# Shaping a minibinder against a RelE/StbE toxin

The target is a bacterial replicon stabilization toxin of the RelE/StbE family. The site used here combines a helical face with neighbouring strands and loops, and offers a mixture of hydrophobic side chains, charges and exposed backbone.

Target sequence: MYEIKFSRKAAKFYQKVDTTTVRRLNAALSILAEDPFSHHSIKRLSGELKGSYRIRIGGIRIIYSVDDSQKIVYIEVIGFRGDVYKK

The 84-residue binder met this site with its second and third helices and the loop that follows them.

Starting sequence: PLEEFRRLLQREREAVEAKGGILSGSQWTSAATRVTALHAAARKAGVLEQLLDEFLALMKFMVNAYLAKAPTGKGDFDDDEENQ

Predicted starting complex, target first:
Amino acid sequence: MYEIKFSRKAAKFYQKVDTTTVRRLNAALSILAEDPFSHHSIKRLSGELKGSYRIRIGGIRIIYSVDDSQKIVYIEVIGFRGDVYKK
Amino acid sequence: PLEEFRRLLQREREAVEAKGGILSGSQWTSAATRVTALHAAARKAGVLEQLLDEFLALMKFMVNAYLAKAPTGKGDFDDDEENQ
């Protein structure tokens, strides 16, 4: 199992969302902790986010990076469709 | 199996309470990793739907405990113990 680290930005998002969204987030986190690479909703990112990944579960996107040698998933941003890419 | 999961979730809540309801970044990471593993195990055991509210309540409690510490800059995720 991979460790799951939250940025404070991701933790703040998690704190604010409703019950239905939290359930989807927990399901996504379980997927990432078991295998952050293989799920069909995972995409490796490019450009400014090169080296990061995104998992999409319903209307939720999680941007994360992986230290595979230490088995750590860094949850960098969580948001709704489009919001994770906003500036 | 259901009662066993409930007991494990209660132990996690009690561990956070024993820390005064405040978690460092490393304490959060350890707790979140264990609870996420329990979520996956409950799904595989076929009892996750009966525990969703309990998982939600525990994770929210732990996130609140993590956010109770003073923040650092943007993108931060941690205790910042500076590598000492």
């Amino acid at each position: 199992m991979y460790e799951i680290k939250f940025s404070r930005k991701a933790a703040k998002f998690y704190q604010k969302v409703d019950t239905t969204t939290v359930r989807r987030l927990n399901a996504a986190l379980s997927i990432l902790a078991e295998d952050p690479f293989s799920h069909h909703s995972i995409k490796r990112l490019s450009g400014e986010l090169k080296g990061s990944y995104r998992i999409r579960i319903g209307g939720i996107r999680i941007i994360y990076s992986v230290d595979d040698s230490q088995k750590i998933v860094y949850i960098e941003v969580i948001g709704f469709r489009g919001d994770v890419y906003k500036k | 199996p259901l009662e066993e999961f409930r007991r494990l979730l209660q132990r996690e809540r009690e561990a956070v309470e024993a820390k005064g309801g405040i978690l460092s970044g490393s304490q959060w990471t350890s707790a979140a990793t264990r609870v996420t593993a329990l979520h996956a195990a409950a799904r595989k055991a076929g009892v996750l739907e009966q525990l969703l509210d309990e998982f939600l309540a525990l994770m929210k409690f732990m996130v609140n405990a993590y956010l109770a510490k003073a923040p650092t800059g943007k993108g931060d995720f941690d205790d910042d113990e500076e590598n000492q």

All structures and effects on binding were computed from models of the complex, not measured. Each round made one edit to the best design so far and was compared with it.

## Helix 3 and the following loop

Round 1 tested Lys60Ala in the binder's helix 3, and predicted affinity fell sharply. The lysine had hydrogen-bonded to the backbone of target Gln15 and Val17 while resting against target Val22. Alanine has neither the reach nor a side-chain donor for such bonds, which may be why the variant could not be placed reliably on the target.

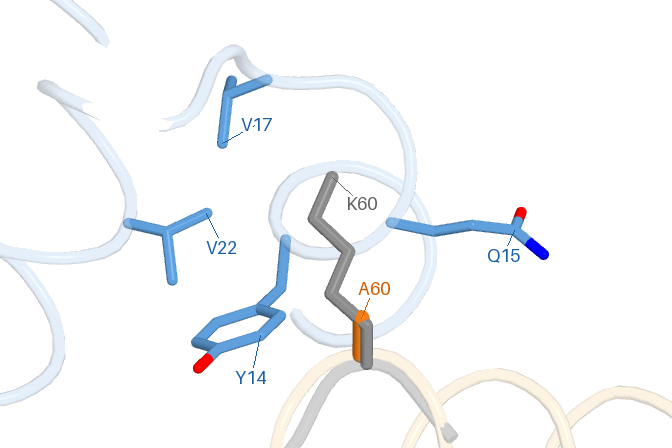
Lys60Ala laid onto the earlier design's pose, with the old side chain in gray, the new one in orange, and target Tyr14, Gln15, Val17 and Val22 in blue. Dashes in these pictures mark polar contacts in a single prediction; the text counts only contacts that most of the models share.

Gly75Asp, in the loop, left predicted affinity essentially unchanged in round 2. Neither residue made a lasting contact with the target, and glycine stayed.

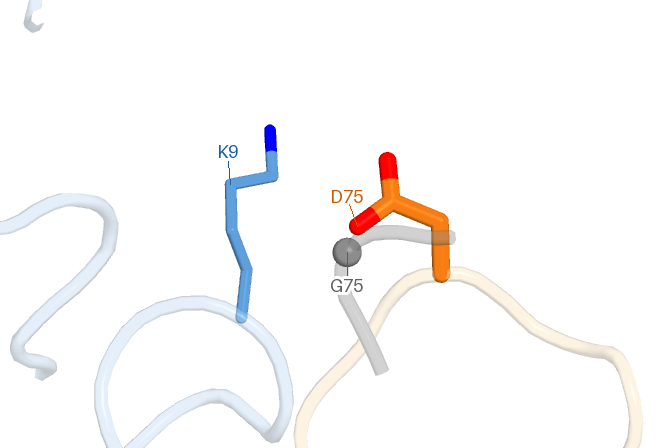
Gly75Asp with target Lys9.

In round 3, Tyr66Glu in helix 3 caused a large decrease in predicted affinity. The tyrosine had lain against target Arg8 and Ala11, hydrogen-bonding to the backbone of target Phe6 and, through its own backbone, to Arg8. Glutamate gave no dependable binding arrangement. An acid might seem a natural partner for arginine, but it apparently could not replace the ring's broad packing surface.

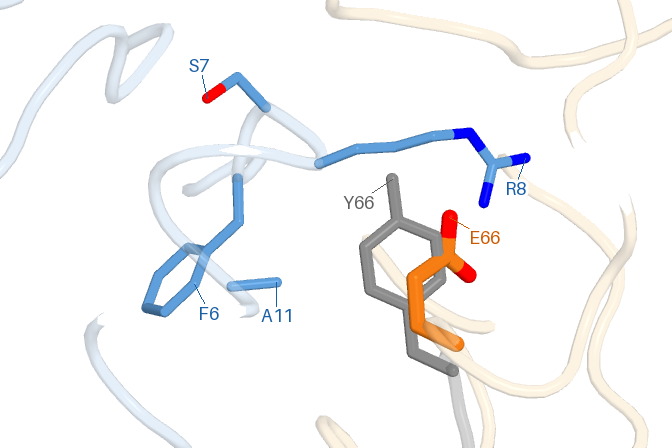
Tyr66Glu with target Phe6, Ser7, Arg8 and Ala11.

## The paired helices on the target's helical face

Round 4 tested Ala40Val in helix 2, and predicted affinity rose sharply. Alanine had touched only target Glu34, whereas valine also reached target Met1 and Ser30. Its branched side chain probably filled space that a lone methyl group had left open. The edit was carried forward.

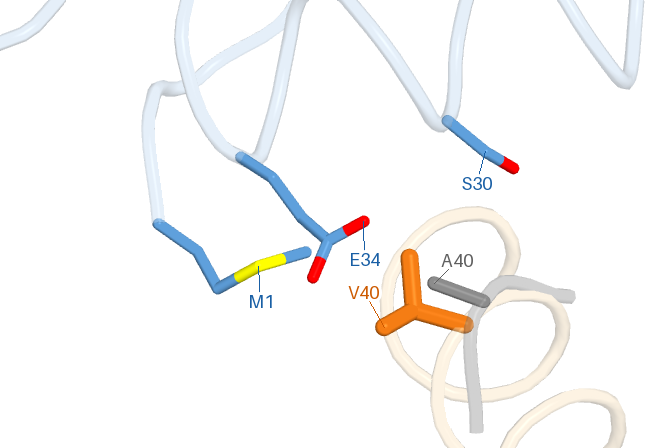
Ala40Val with target Met1, Ser30 and Glu34.

With Met59Gln in helix 3, the round 5 variant was predicted to bind more weakly. Glutamine preserved methionine's packing against target Tyr14 and added hydrogen bonds to it and to target Asn26. Elsewhere, binder Asp79 met target Lys5, but the salt bridge from binder Asp53 to target Arg23 disappeared. A polar amide must shed water to enter an interface, and the new bonds may not have repaid that cost. Methionine stayed.

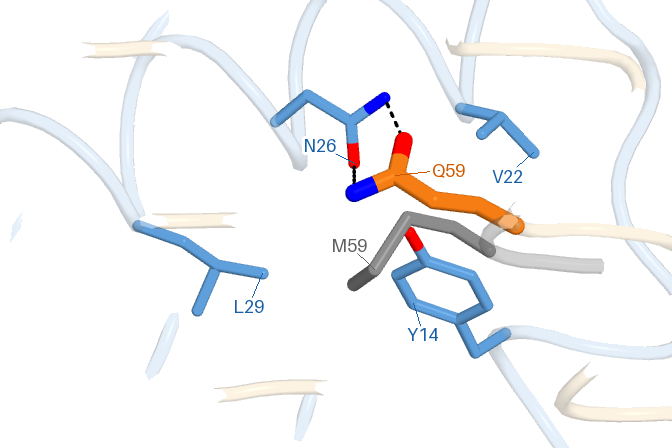
Met59Gln with target Tyr14, Val22, Asn26 and Leu29.

Round 6 tested Lys60Val, and predicted affinity decreased. Valine touched target Val22 but lacked the hydrogen bonds to the backbone of target Gln15 and Val17, and binder Val63 lost contact with that glutamine. Together with the alanine result, this suggested that the position needed lysine's long reach and hydrogen-bonding tip.

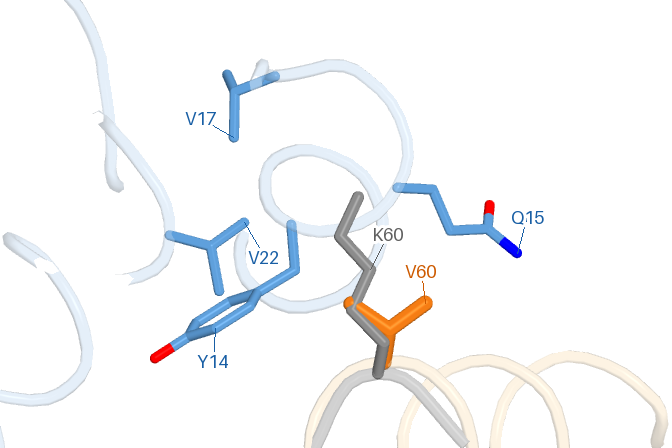
Lys60Val with target Tyr14, Gln15, Val17 and Val22.

Leu56Ala, a turn earlier in helix 3, increased predicted affinity in round 7. Leucine had contacted target Thr19 and Val22, and alanine kept only the latter. However, binder Leu52 now settled against target Arg23 and binder Lys60 against target Gln15, although the backbone of binder Leu67 lost its hydrogen bond to target Arg8. Removing bulk may have let the helix seat more comfortably. This variant became the best design so far.

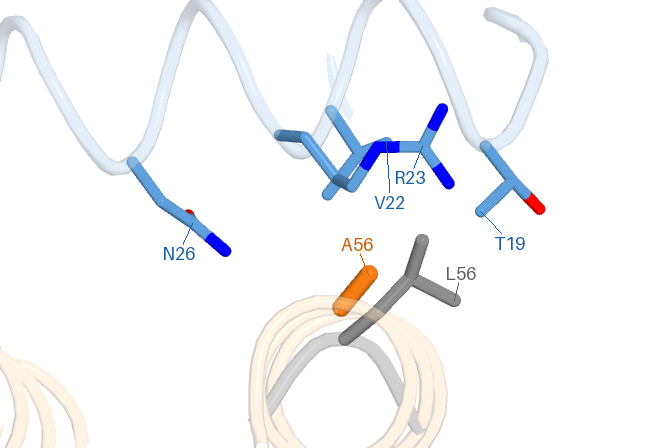
Leu56Ala with target Thr19, Val22, Arg23 and Asn26.

## The binder around target Arg8

Round 8 placed Ala70Pro in the loop, with little effect on predicted affinity. Alanine had made no consistent contact, and proline merely grazed target Arg8, which binder Leu67 now also touched. Any stiffening of the loop brought no evident benefit, and the edit was not kept.

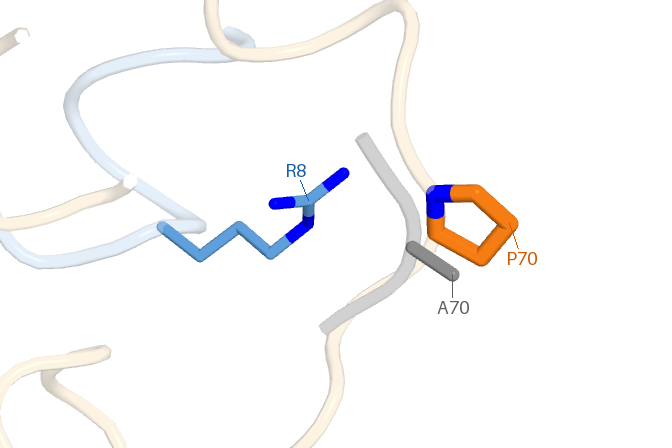
Ala70Pro with target Arg8.

With Tyr66Asp in round 9, predicted affinity fell. The ring's packing against target Arg8 and Ala11 shrank to a marginal contact with Ala11. Binder Trp28 and Val63 gained contacts with target Lys5 and Phe6, respectively, but binder Thr33 lost its hydrogen bond to the backbone of target Ile4, and binder Thr36 left target Leu29. Binder Lys69 also brought its positive charge close to that of target Arg8. As with glutamate, losing the ring was the likely root of the trouble.

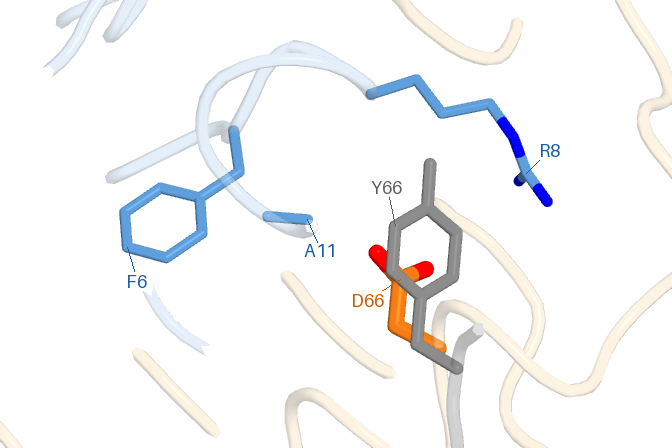
Tyr66Asp with target Phe6, Arg8 and Ala11.

Round 10 tested Tyr66Phe, and predicted affinity held steady. Phenylalanine covered target Arg8 and Ala11 as tyrosine had, while binder Thr36 touched target Ser30 and the backbone of binder Leu67 regained its bond to Arg8. The series at this position implied that the aromatic ring mattered and its hydroxyl was dispensable. Tyrosine was retained.

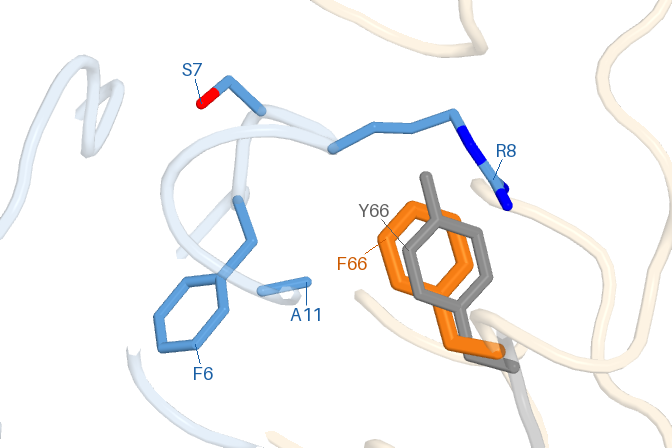
Tyr66Phe with target Phe6, Ser7, Arg8 and Ala11.

The loop edit Asp78Asn made no appreciable difference to predicted affinity in round 11. Aspartate had packed against target Arg8 and formed a salt bridge with it; asparagine only brushed target Lys5. Binder Leu67 gained contact with the arginine as binder Tyr66 lost it. The bridge may have been worth little, as is common where water competes for the charges. Aspartate stayed.

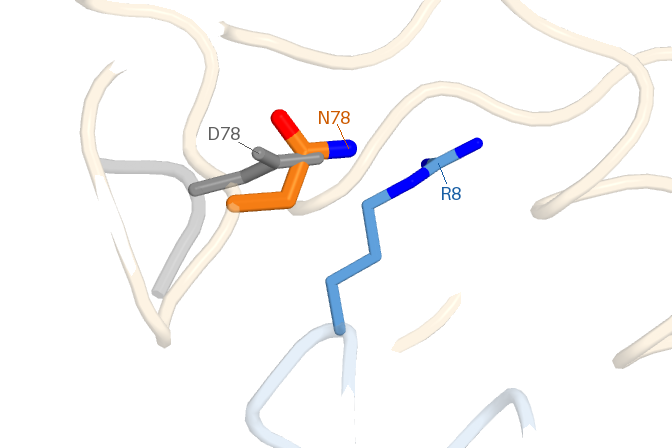
Asp78Asn with target Arg8.

In round 12, Pro71Gly gave a variant predicted to bind about as tightly as the best design so far. Proline's packing against target Arg8 dwindled to a faint touch, and binder Tyr66 also lost contact there. The contacts did not explain why these losses were tolerated, and the edit was set aside.

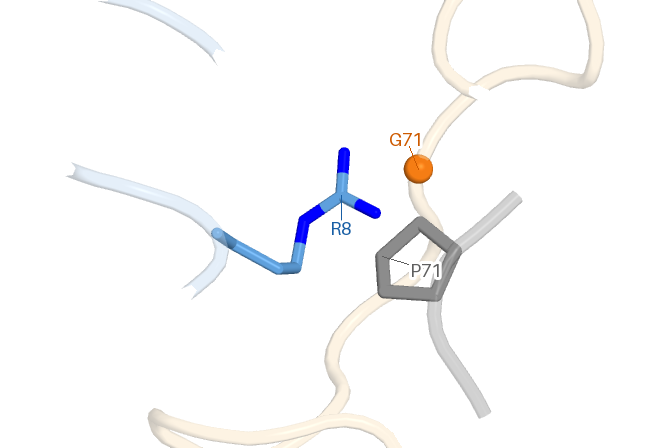
Pro71Gly with target Arg8.

Asp80His, farther along the loop, left predicted affinity level in round 13. Neither side chain engaged the target persistently, so the charge here seemed unimportant. Aspartate remained.

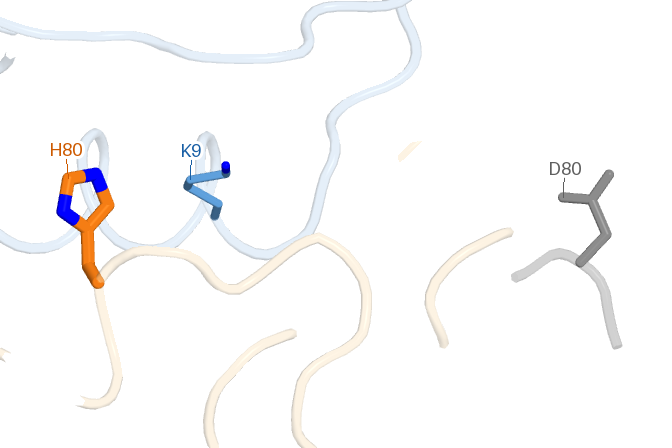
Asp80His with target Lys9, the old binder laid onto the new pose.

## Along helices 2 and 3 and into the loop

Round 14 tested Trp28Phe in helix 2, and the variant was predicted to bind more tightly. Either ring rested against target Phe6, but with phenylalanine, binder Met59 also reached target Phe6 and Asn26, while binder Thr29 lost target Glu3. The smaller ring may have preserved the aromatic contact while making room for the methionine. The edit was carried forward.

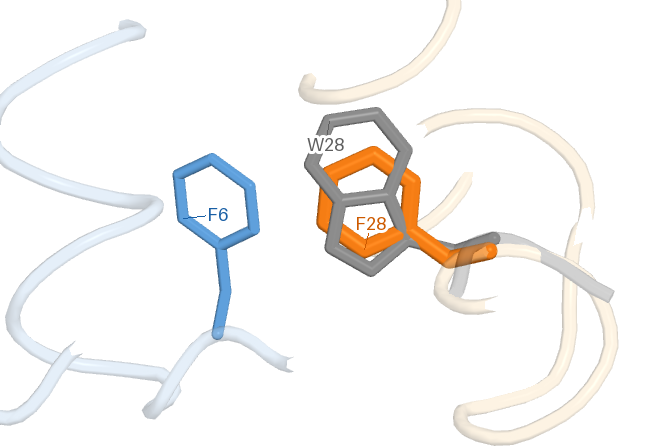
Trp28Phe with target Phe6.

His39Leu, also in helix 2, lowered predicted affinity in round 15. Leucine still lay against target Asn26 but could not reproduce histidine's hydrogen bond to target Ser30. New contacts from binder Ala32 to target Phe6 and from binder Thr36 to target Ile4 evidently did not compensate. This polar patch appeared to prefer a polar partner, and histidine stayed.

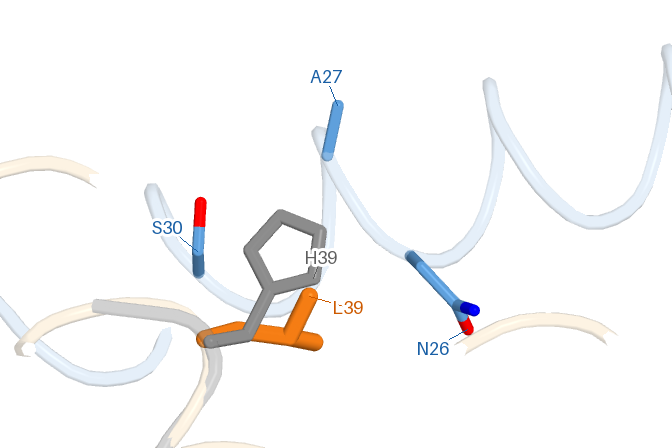
His39Leu with target Asn26, Ala27 and Ser30.

In round 16, Lys69Leu in the loop scarcely moved predicted affinity. The hydrogen bond to target Arg8 came from this residue's backbone and survived the exchange, which probably explained the tolerance. Lysine was retained.

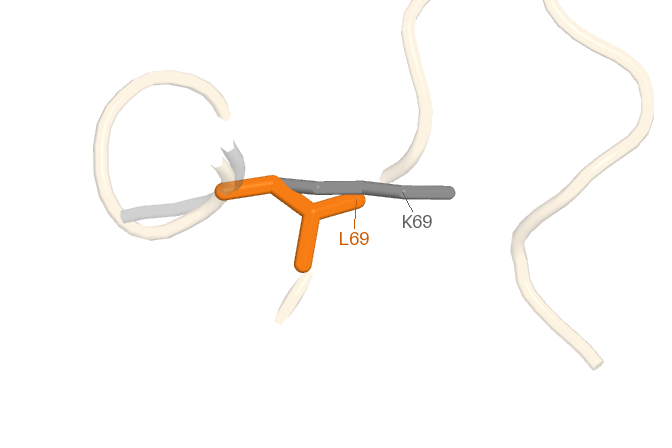
Lys69Leu, with no target residue near enough to be drawn.

Round 17 brought Arg43Tyr to helix 2, and predicted affinity stayed about the same. The salt bridge to target Glu34 vanished, and tyrosine found no stable partner. Binder Lys44 also paired with that glutamate, perhaps making the arginine redundant. The edit was not adopted.

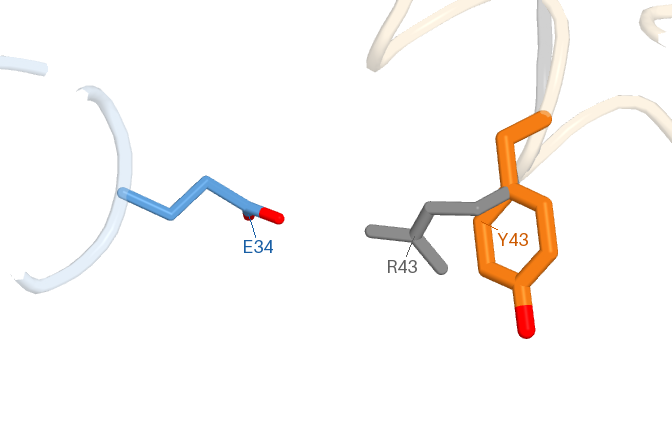
Arg43Tyr with target Glu34.

With Ala56Gly in round 18, predicted affinity showed no clear change. Alanine's packing against target Val22 gave way to glancing contacts with Val22 and target Asn26, and binder Met59 drew away from the latter. Avoiding leucine's bulk seemed to matter more here than the contact made by alanine's methyl group. Alanine stayed.

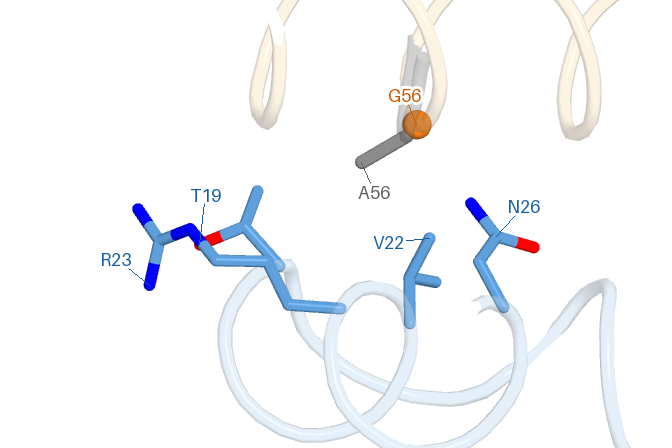
Ala56Gly with target Thr19, Val22, Arg23 and Asn26.

Round 19 tested Leu67Tyr near the end of helix 3, and predicted affinity decreased. Tyrosine kept leucine's contacts with target Lys12 and Gln15 but lost target Ala11. Target Arg8 also lost its packing with binder Tyr66 and its hydrogen bond to the backbone of binder Lys69. The larger, flatter side chain probably fitted poorly and disturbed its neighbours, so leucine remained.

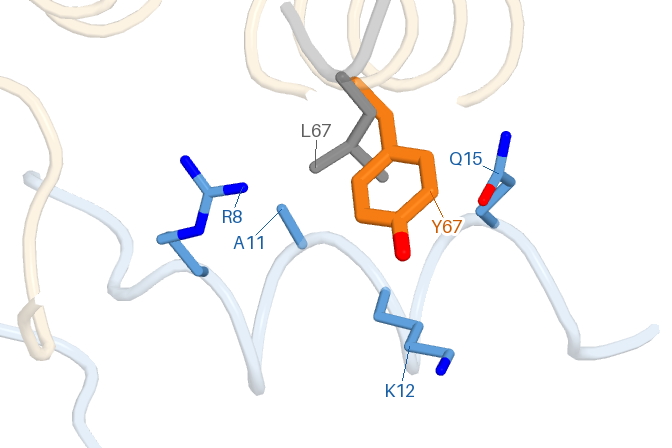
Leu67Tyr with target Arg8, Ala11, Lys12 and Gln15.

## The whole interface

The best design overall combined Ala40Val, Leu56Ala and Trp28Phe, and was predicted to bind far more tightly than the start, in a confidently modelled complex.

Final sequence: PLEEFRRLLQREREAVEAKGGILSGSQFTSAATRVTALHVAARKAGVLEQLLDEFAALMKFMVNAYLAKAPTGKGDFDDDEENQ

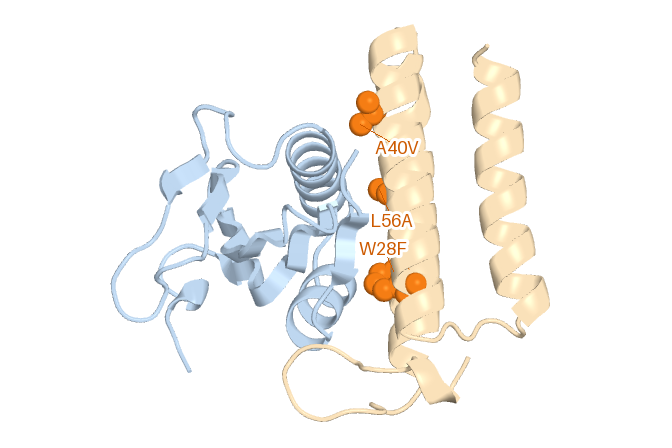
The final complex, with the target in pale blue, the binder in pale orange, and side chains that differ from the start as orange spheres.

On binder helix 3, the predictions favor lysine at 60 to reach the backbone of target Gln15 and Val17, and an aromatic ring at 66 against target Arg8 and Ala11. They also favor methionine at 59, leucine at 67 and a small residue at 56. On helix 2, they favor phenylalanine over tryptophan at 28, a hydrogen-bonding histidine at 39 and valine over alanine at 40. The tested loop side chains and the salt bridge from binder Arg43 mattered little individually.

The changes to avoid in the binder, on these predictions, are an acid at 66, a short nonpolar residue at 60, glutamine at 59, leucine at 39, and excess bulk at 28, 56 or 67.